Side-chain changes in a nanobody modelled against an Amycolatopsis anti-sigma factor antagonist

The target was an anti-sigma factor antagonist from Amycolatopsis.

Target sequence: MAFDTEAAQPTPLAMTATEHPHDAITIEVAGDVDAATSPRLRARLRDLVESRPSAVVVDMTAVGFCDSSGLSVLVQLNRYCTESGIALSIRPSKVVRRAIELTGLLATLTMAD

Starting nanobody (numbered sequentially along the chain): QVQLVQSGGGLVQAGGSLRLSCAASVRIDDVTMVGWYRQAPGKQRELVADIVGDRDTNYADSGKGRFTISRDNAKNTVYLQMNRLKPEDTAVYYCHALFISRGGDEAWGQGTQVTVSS

Predicted complex (target, then binder):
């Protein structure tokens, strides 16, 4: 059968959470964060922070693309964590750092370099 | 509540042009990030172009060289000028804005249909 099945498959987004002592969590994110994948990232982060851990590190060092929908996830997560007393930090890739710099979010988001 | 109102879509012949508009209910400042996205039937929503400030633009390959994103701060409006349209550009187009100076408020526009006939 000769049909092309390449239509509409999103770039994979991998997310792996690790719990640490003192109620801290690291979530490793790999792939592209865009309009197709950001809803999954948003949902996973919401689930992780519902228990109100003491700290969350979002490790985005393996993220190759981040648009406004992806940046929105980080901004909304930061708002929630600030309101909830959760210490949030971001370990950015080059592209994520660039997006944070362009929008002035270096003054708002905590980087975990 | 921030609102984005879209206009400017419609039916156009291949090779033609359209300008999409996205008007915000609040000020679009130099740190506001605005993106145009599209979603064709059976496909995921994808970035077309975005802009931060007055000149930090980014374009997806599908429209590079044919599409131009711009903004008019006096009207709180962002535009997508689409030239040399192809049937493959047929989709619902959405604007998205992230208002950093307003605590990270965000909004999506309601969507506008663009149909390019051959």
């Amino acid at each position: 059968m000769a049909f092309d099945t390449e239509a509409a498959q999103p770039t994979p987004l991998a997310m792996t959470a690790t719990e640490h002592p003192h109620d801290a969590i690291t979530i490793e994110v790999a792939g592209d964060v865009d309009a197709a994948t950001s809803p999954r990232l948003r949902a996973r982060l919401r689930d992780l922070v519902e228990s109100r851990p003491s700290a969350v590190v979002v490790d985005m060092t393996a993220v190759g693309f981040c648009d406004s929908s992806g940046l929105s996830v980080l901004v909304q997560l930061n708002r929630y964590c600030t309101e909830s007393g959760i210490a949030l930090s971001i370990r950015p890739s080059k592209v994520v750092r660039r997006a944070i710099e362009l929008t002035g979010l270096l003054a708002t988001l905590t980087m975990a370099d | 509540q921030v609102q984005l109102v879209q206009s400017g879509g419609g039916l156009v012949q291949a090779g033609g042009s359209l300008r999409l508009s996205c008007a915000a209910s609040v000020r679009i400042d130099d740190v506001t990030m605005v993106g145009w996205y599209r979603q064709a039937p059976g496909k995921q929503r994808e970035l077309v172009a975005d802009i931060v400030g007055d000149r930090d633009t980014n374009y997806a390959d599908s429209g590079k060289g044919r599409f131009t994103i711009s903004r008019d701060n006096a009207k709180n409006t962002v535009y997508l000028q689409m030239n040399r349209l192809k049937p493959e550009d047929t989709a619902v187009y959405y604007c998205h804005a992230l208002f950093i100076s307003r605590g990270g408020d965000e909004a999506w526009g309601q969507g506008t249909q663009v149909t390019v006939s051959s």

All structures and effects on binding described here were computed predictions, and none was measured.

Step 1. Changing isoleucine 100 to valine in the nanobody's CDR3 made the modelled interaction stronger. Ile100 had packed against Thr103 and Leu105 on a target helix, and Val100 kept both contacts. Valine is branched and nonpolar like isoleucine but one carbon shorter, so it may have fitted this patch more easily, although the contacts alone did not explain the gain. This variant became the template, the design on which further changes were made.

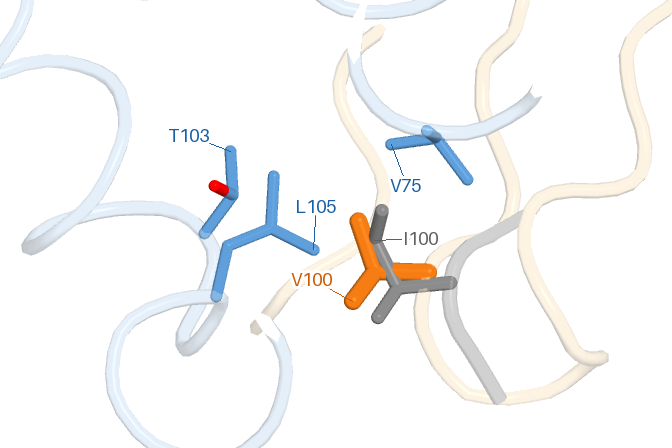
Isoleucine 100 to valine beside target Val75, Thr103 and Leu105, with the old side chain in gray, the new one in orange and the target's residues in blue. The close-ups each come from a single predicted structure, whose polar contacts are dashed; the description keeps to bonds found in a majority of the models.

Step 2. With glycine 103 changed to histidine in CDR3, the design was far inferior by the score. The backbone of Gly103 had formed a hydrogen bond with target Arg79, whereas the histidine variant could not be placed reliably on the target. A bulky ring may have crowded the arginine or altered the course of the loop. The template kept Gly103.

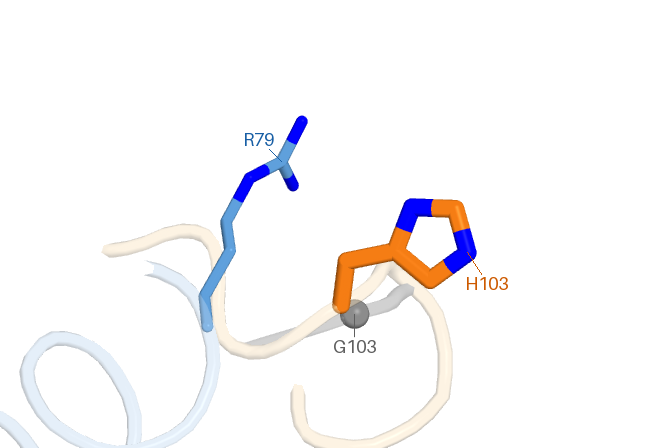
Glycine 103 to histidine, shown with target Arg79.

Step 3. Changing the same glycine 103 to alanine left the modelled interaction essentially unchanged. Ala103 preserved the backbone hydrogen bond to target Arg79. The position therefore accepted a methyl group, which suggested that the difficulty with histidine lay in its larger side chain more than in the loss of glycine. The change was not carried forward.

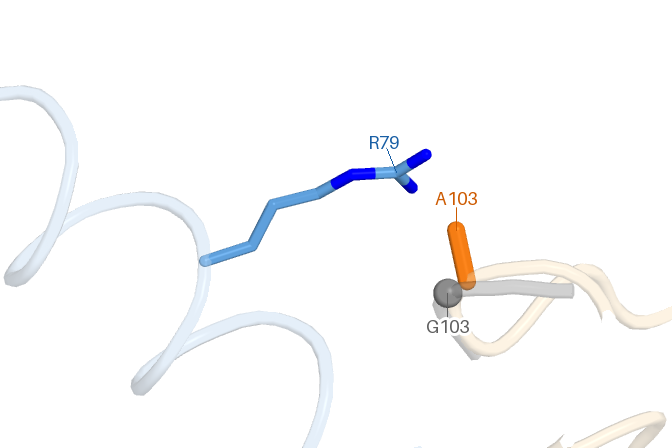
Glycine 103 to alanine, shown with target Arg79.

Step 4. A variant with valine 52 changed to alanine in CDR2 was expected to be a much weaker binder. Val52 had rested against target Leu102 and Thr103, and with alanine the complex had no well-defined arrangement. Removing the valine's methyl groups probably left this helical surface poorly covered. The template retained valine.

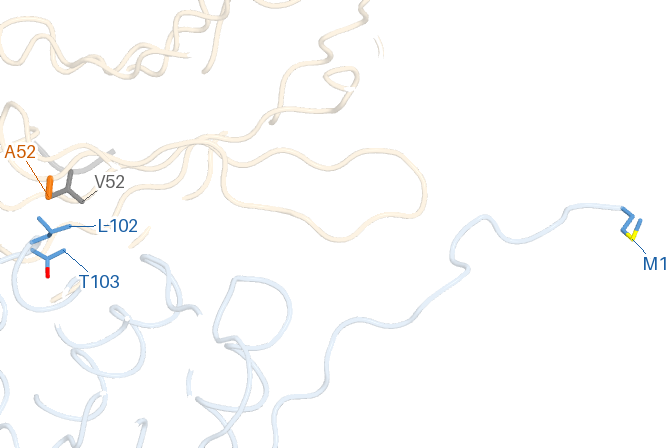
Valine 52 to alanine, with target Leu102 and Thr103 nearby.

Step 5. Three changes were combined, valine 31 to glycine in CDR1, valine 52 to isoleucine in CDR2 and glutamate 106 to valine in CDR3, and the modelled interaction became far weaker. In the template, Val31 lay against target Thr103 and Val52 against Leu102 and Thr103, while Glu106 formed a salt bridge with target Arg42 and a hydrogen bond with Ser72. The variant's position on the target was uncertain. Glycine removed a packing side chain, isoleucine added bulk and valine could make neither polar bond, but their effects could not be separated. All three were discarded.

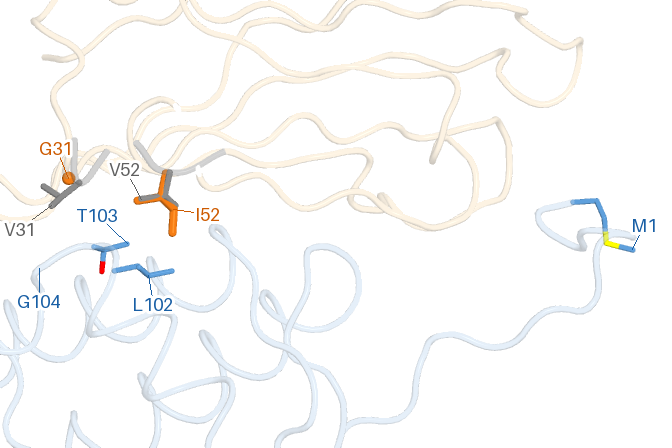
Valine 52 to isoleucine and valine 31 to glycine, near target Leu102, Thr103 and Gly104.

Step 6. Changing methionine 33 to leucine in CDR1 gave a design that was greatly inferior by the score. Met33 had reached across target Asp67, Ser68 and Thr103, linking the loop and helix start on one side of the site to the helix on the other. No dependable binding geometry emerged with leucine. Although similarly hydrophobic, leucine is shorter and may have been unable to span that space. Methionine stayed in the template.

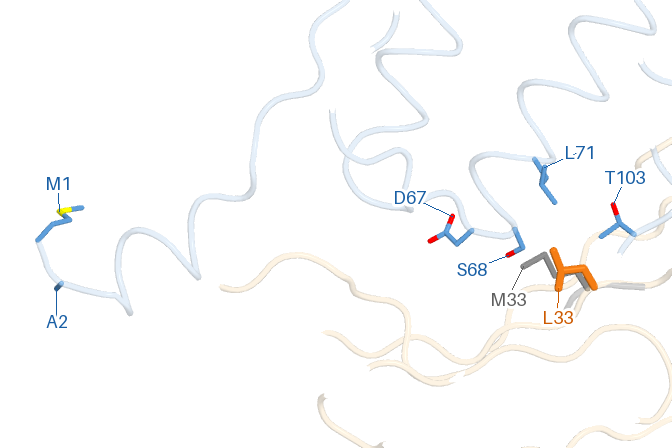
Methionine 33 to leucine among target Asp67, Ser68, Leu71 and Thr103.

Step 7. When aspartate 50 was changed to tyrosine in CDR2, the modelled interaction weakened sharply. Asp50 had made no consistent contact with the target, yet the tyrosine variant lacked a convincing bound position. Lost contacts thus could not account for the result. The aspartate may have supported the nanobody's own binding surface in a way that tyrosine could not, and it was kept.

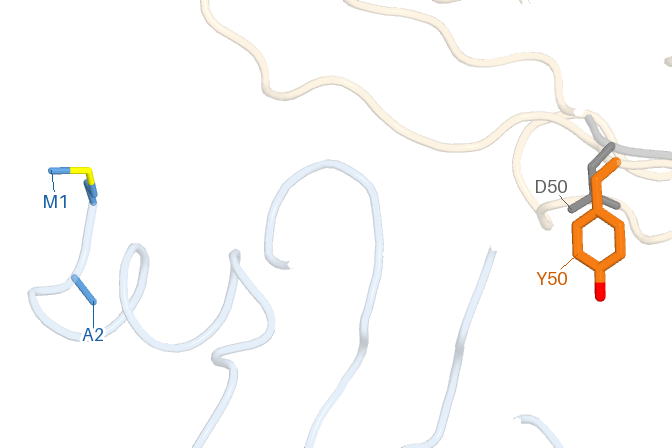
Aspartate 50 to tyrosine, shown with target Met1 and Ala2.

Step 8. Changing methionine 33 to proline in CDR1, aspartate 56 to serine in CDR2 and leucine 98 to aspartate in CDR3 produced a design expected to bind far more weakly. Met33 had contacted target Asp67, Ser68 and Thr103, Asp56 had lain against target Leu102, and the nanobody's Leu98 had packed against target Leu71 and Ser72. The new complex could not be modelled with confidence. Proline can distort a strand, and aspartate at 98 would bring a charge to a largely nonpolar patch, but this step isolated none of the changes. The template was unaltered.

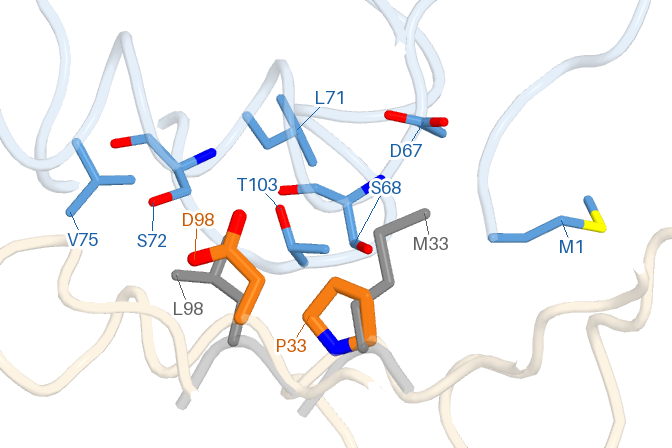
Methionine 33 to proline and leucine 98 to aspartate, with the variant laid onto the earlier design's pose near target Asp67, Ser68, Leu71, Ser72 and Thr103.

Step 9. The change of leucine 98 to phenylalanine in CDR3 was far inferior by the score. Leucine had sat against Leu71 and Ser72 on the target helix, and with phenylalanine no reliable complex was predicted. Both side chains are hydrophobic, so the larger, flat ring was probably the wrong shape for the available space. Leu98 remained in place.

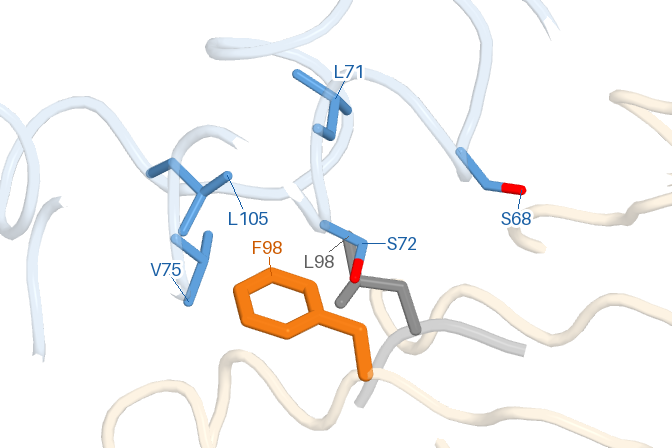
Leucine 98 to phenylalanine beside target Ser68, Leu71, Ser72, Val75 and Leu105.

Step 10. Changing glycine 35 to asparagine at the end of CDR1 made the modelled interaction much weaker. Gly35 had only grazed target Ser68, and the asparagine variant found no settled position. The neighbouring nanobody residues Tyr37 and His96 were both hydrogen-bonded to that serine in the starting design, so a side chain at 35 may have intruded on an already crowded polar cluster. The template kept glycine.

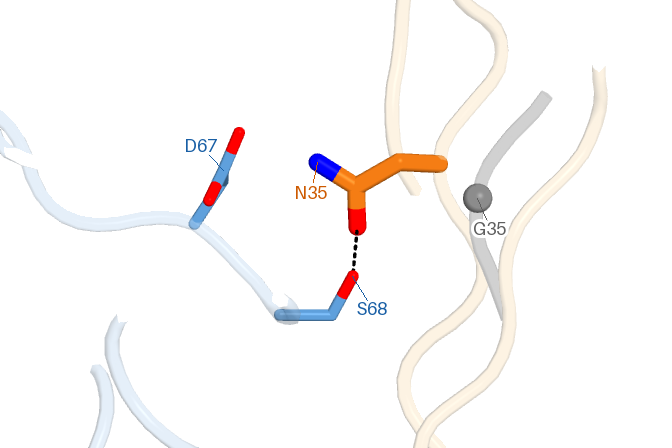
Glycine 35 to asparagine, shown with target Asp67 and Ser68.

Step 11. With leucine 98 changed to isoleucine, the nanobody was expected to be a far weaker binder. Leucine's packing against target Leu71 and Ser72 gave way to an uncertain placement of the whole nanobody. Isoleucine has the same mass as leucine but branches closer to the backbone. Together with step 9, this suggested that the site required leucine's particular shape as well as its hydrophobicity. The change was dropped.

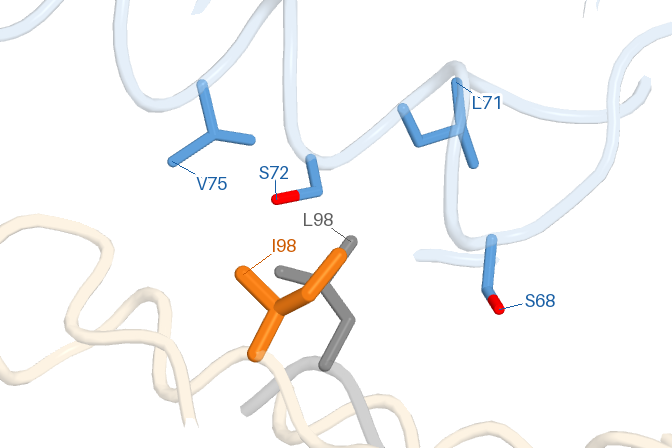
Leucine 98 to isoleucine beside target Ser68, Leu71, Ser72 and Val75.

Step 12. Changing threonine 57 to alanine in CDR2 was inferior by the score. Neither residue made a persistent contact with the target, so the interface offered no direct explanation. Threonine favors extended strands and may have helped to position the segment carrying the nanobody's Val52 and Asp56. Thr57 was retained.

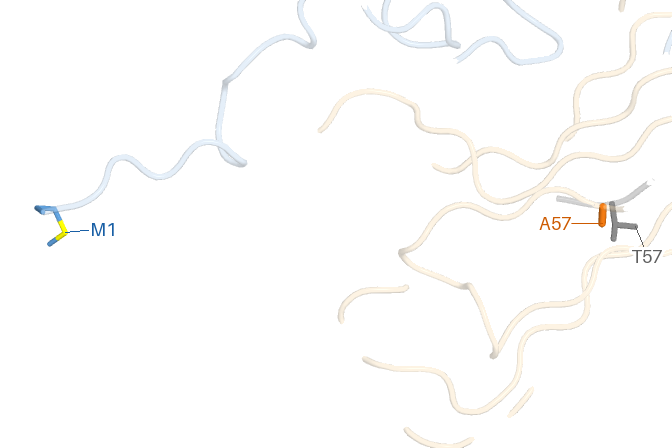
Threonine 57 to alanine, shown with target Met1.

Step 13. A design with aspartate 56 changed to serine in CDR2 was about level with the template by the score. Asp56 had packed against target Leu102, whereas the smaller serine only brushed it, and the nanobody's Val100 also lost its contact with target Thr103. These contacts appeared to contribute little. The result also made serine 56 an unlikely sole cause of the decline in step 8. The template kept aspartate.

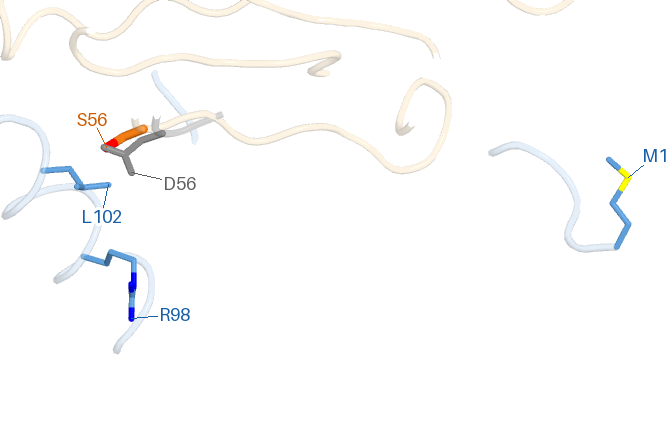
Aspartate 56 to serine near target Arg98 and Leu102.

Step 14. Changing glutamate 106 to aspartate in CDR3 strengthened the modelled interaction. Glu106 had formed a salt bridge with target Arg42 and a hydrogen bond with Ser72. The shorter Asp106 gave up the salt bridge but kept the hydrogen bond and also packed against Ser72. A close fit to this helix, with a less flexible side chain, may have been worth more than the reach to the arginine. This variant became the template.

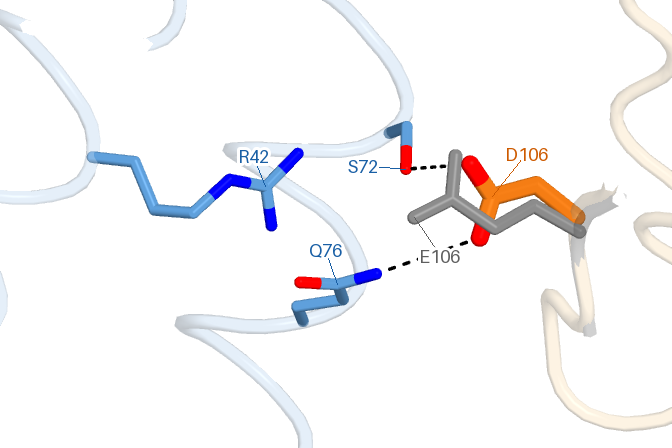
Glutamate 106 to aspartate among target Arg42, Ser72 and Gln76.

Step 15. Valine 31 was changed to arginine and methionine 33 to phenylalanine in CDR1, together with arginine 102 to tyrosine in CDR3, and the resulting design was expected to be a much stronger binder. Like valine, Arg31 packed against target Thr103, but it added hydrogen bonds to the backbone of target Thr103 and Gly104. These lie at the end of a helix, where exposed carbonyl groups suit a positively charged donor. Phe33 kept methionine's contacts with target Asp67, Ser68 and Thr103 and extended to Leu71, plausibly filling the space between the helices more completely. The nanobody's Arg102 had made only marginal contact with target Arg79, and Tyr102 made no lasting contact, although it removed a possible charge repulsion. Elsewhere, the nanobody's Leu98 gained a contact with target Val75, and Asp106 lost its hydrogen bond to Ser72. The gain could not be assigned to any single change, and all three entered the template.

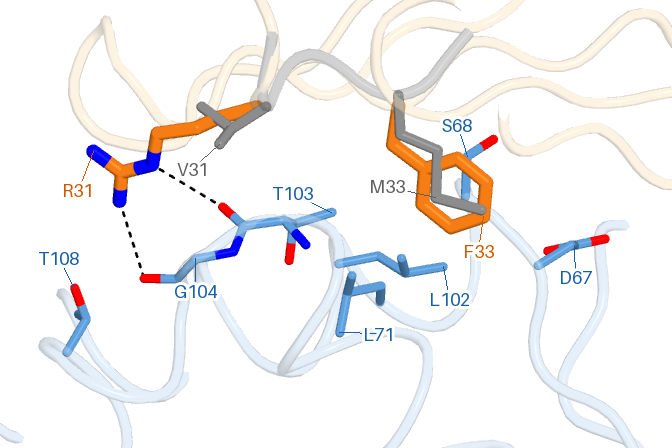
Methionine 33 to phenylalanine and valine 31 to arginine, with target Asp67, Ser68, Leu71, Thr103 and Gly104.

Step 16. Changing aspartate 50 to asparagine in CDR2 left the design far inferior by the score. In this template Asp50 lay just within reach of target Asp67, and the asparagine variant had no clear binding orientation. Removing a negative charge near another might have been expected to help, so the contacts did not explain the outcome. Since both tyrosine and the similarly sized asparagine fared poorly, the carboxylate itself may have had a structural role. Asp50 was kept.

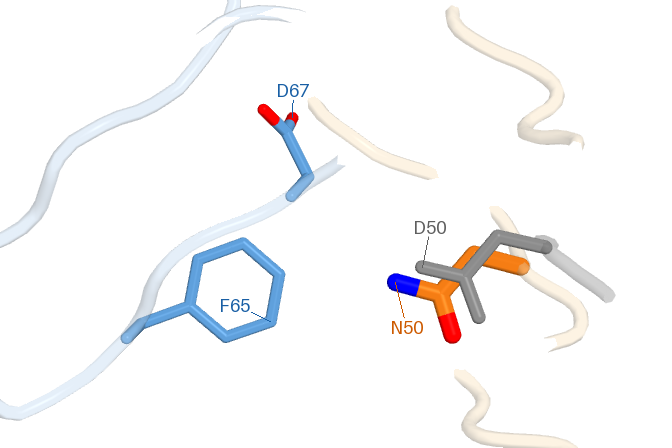
Aspartate 50 to asparagine near target Phe65 and Asp67.

Step 17. When phenylalanine 33 was changed to lysine in CDR1, the modelled interaction became far weaker. Phe33 had packed against target Asp67, Ser68, Leu71 and Thr103, and the lysine variant could not be positioned with any certainty. Lysine could in principle pair with Asp67, but it probably covered Leu71 and Thr103 poorly and brought a charge into a sheltered space. The template retained phenylalanine.

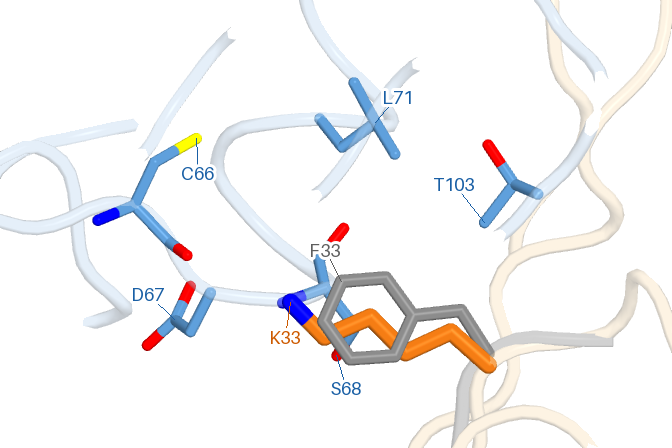
Phenylalanine 33 to lysine, with the variant laid onto the earlier design's pose near target Asp67, Ser68, Leu71 and Thr103.

The best design overall was the template from step 15, which carried Arg31, Phe33, Val100, Tyr102 and Asp106. It was far superior to the starting nanobody by the score, and its interface was predicted with confidence.

Final nanobody: QVQLVQSGGGLVQAGGSLRLSCAASVRIDDRTFVGWYRQAPGKQRELVADIVGDRDTNYADSGKGRFTISRDNAKNTVYLQMNRLKPEDTAVYYCHALFVSYGGDDAWGQGTQVTVSS

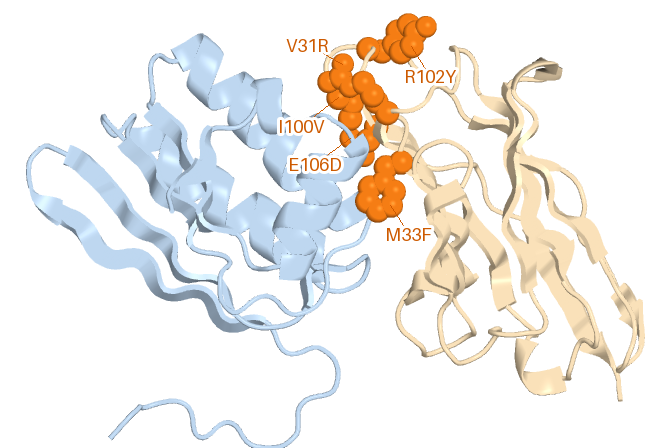
The whole final complex, with the target in pale blue, the nanobody in pale orange and the side chains that differ from the start as orange spheres.

The predictions favored a closely fitted nonpolar centre against the target surface formed by Leu71, Val75, Leu102, Thr103 and Leu105. On the nanobody, this meant a long or aromatic hydrophobic side chain at 33, with phenylalanine in the best design, along with valine at 52, leucine at 98 and valine at 100. Shape appeared to matter as much as hydrophobicity.

Around that centre, the favored design supplied polar partners. Its Arg31 bonded to the backbone of target Thr103 and Gly104, the backbones of its Gly103 and Gly104 bonded to target Arg79 and Gln76, respectively, and its Asp105 formed a salt bridge with Arg79. Aspartate was preferred to glutamate at 106, against target Ser72. Asp56 paired with target Arg98 in the final model, although serine had been tolerated at 56 earlier. Nanobody Tyr37 was hydrogen-bonded to target Asp67, Ser68 and Ser69, and His96 to Ser68, while framework residues Gln44, Arg45, Leu47 and Trp108 covered the target loops bearing Ala35, Ala36 and Phe65. These framework residues, His96, Gly104 and Asp105 were never varied, so their importance was inferred from contacts alone.

The predictions disfavored leucine or lysine at nanobody position 33, alanine at 52, and phenylalanine or isoleucine at 98. They also favored leaving Asp50 and Thr57 in place despite their scant contact with the target, and avoiding added bulk at 35 and 103, where glycine, or alanine at 103, suited the modelled complex.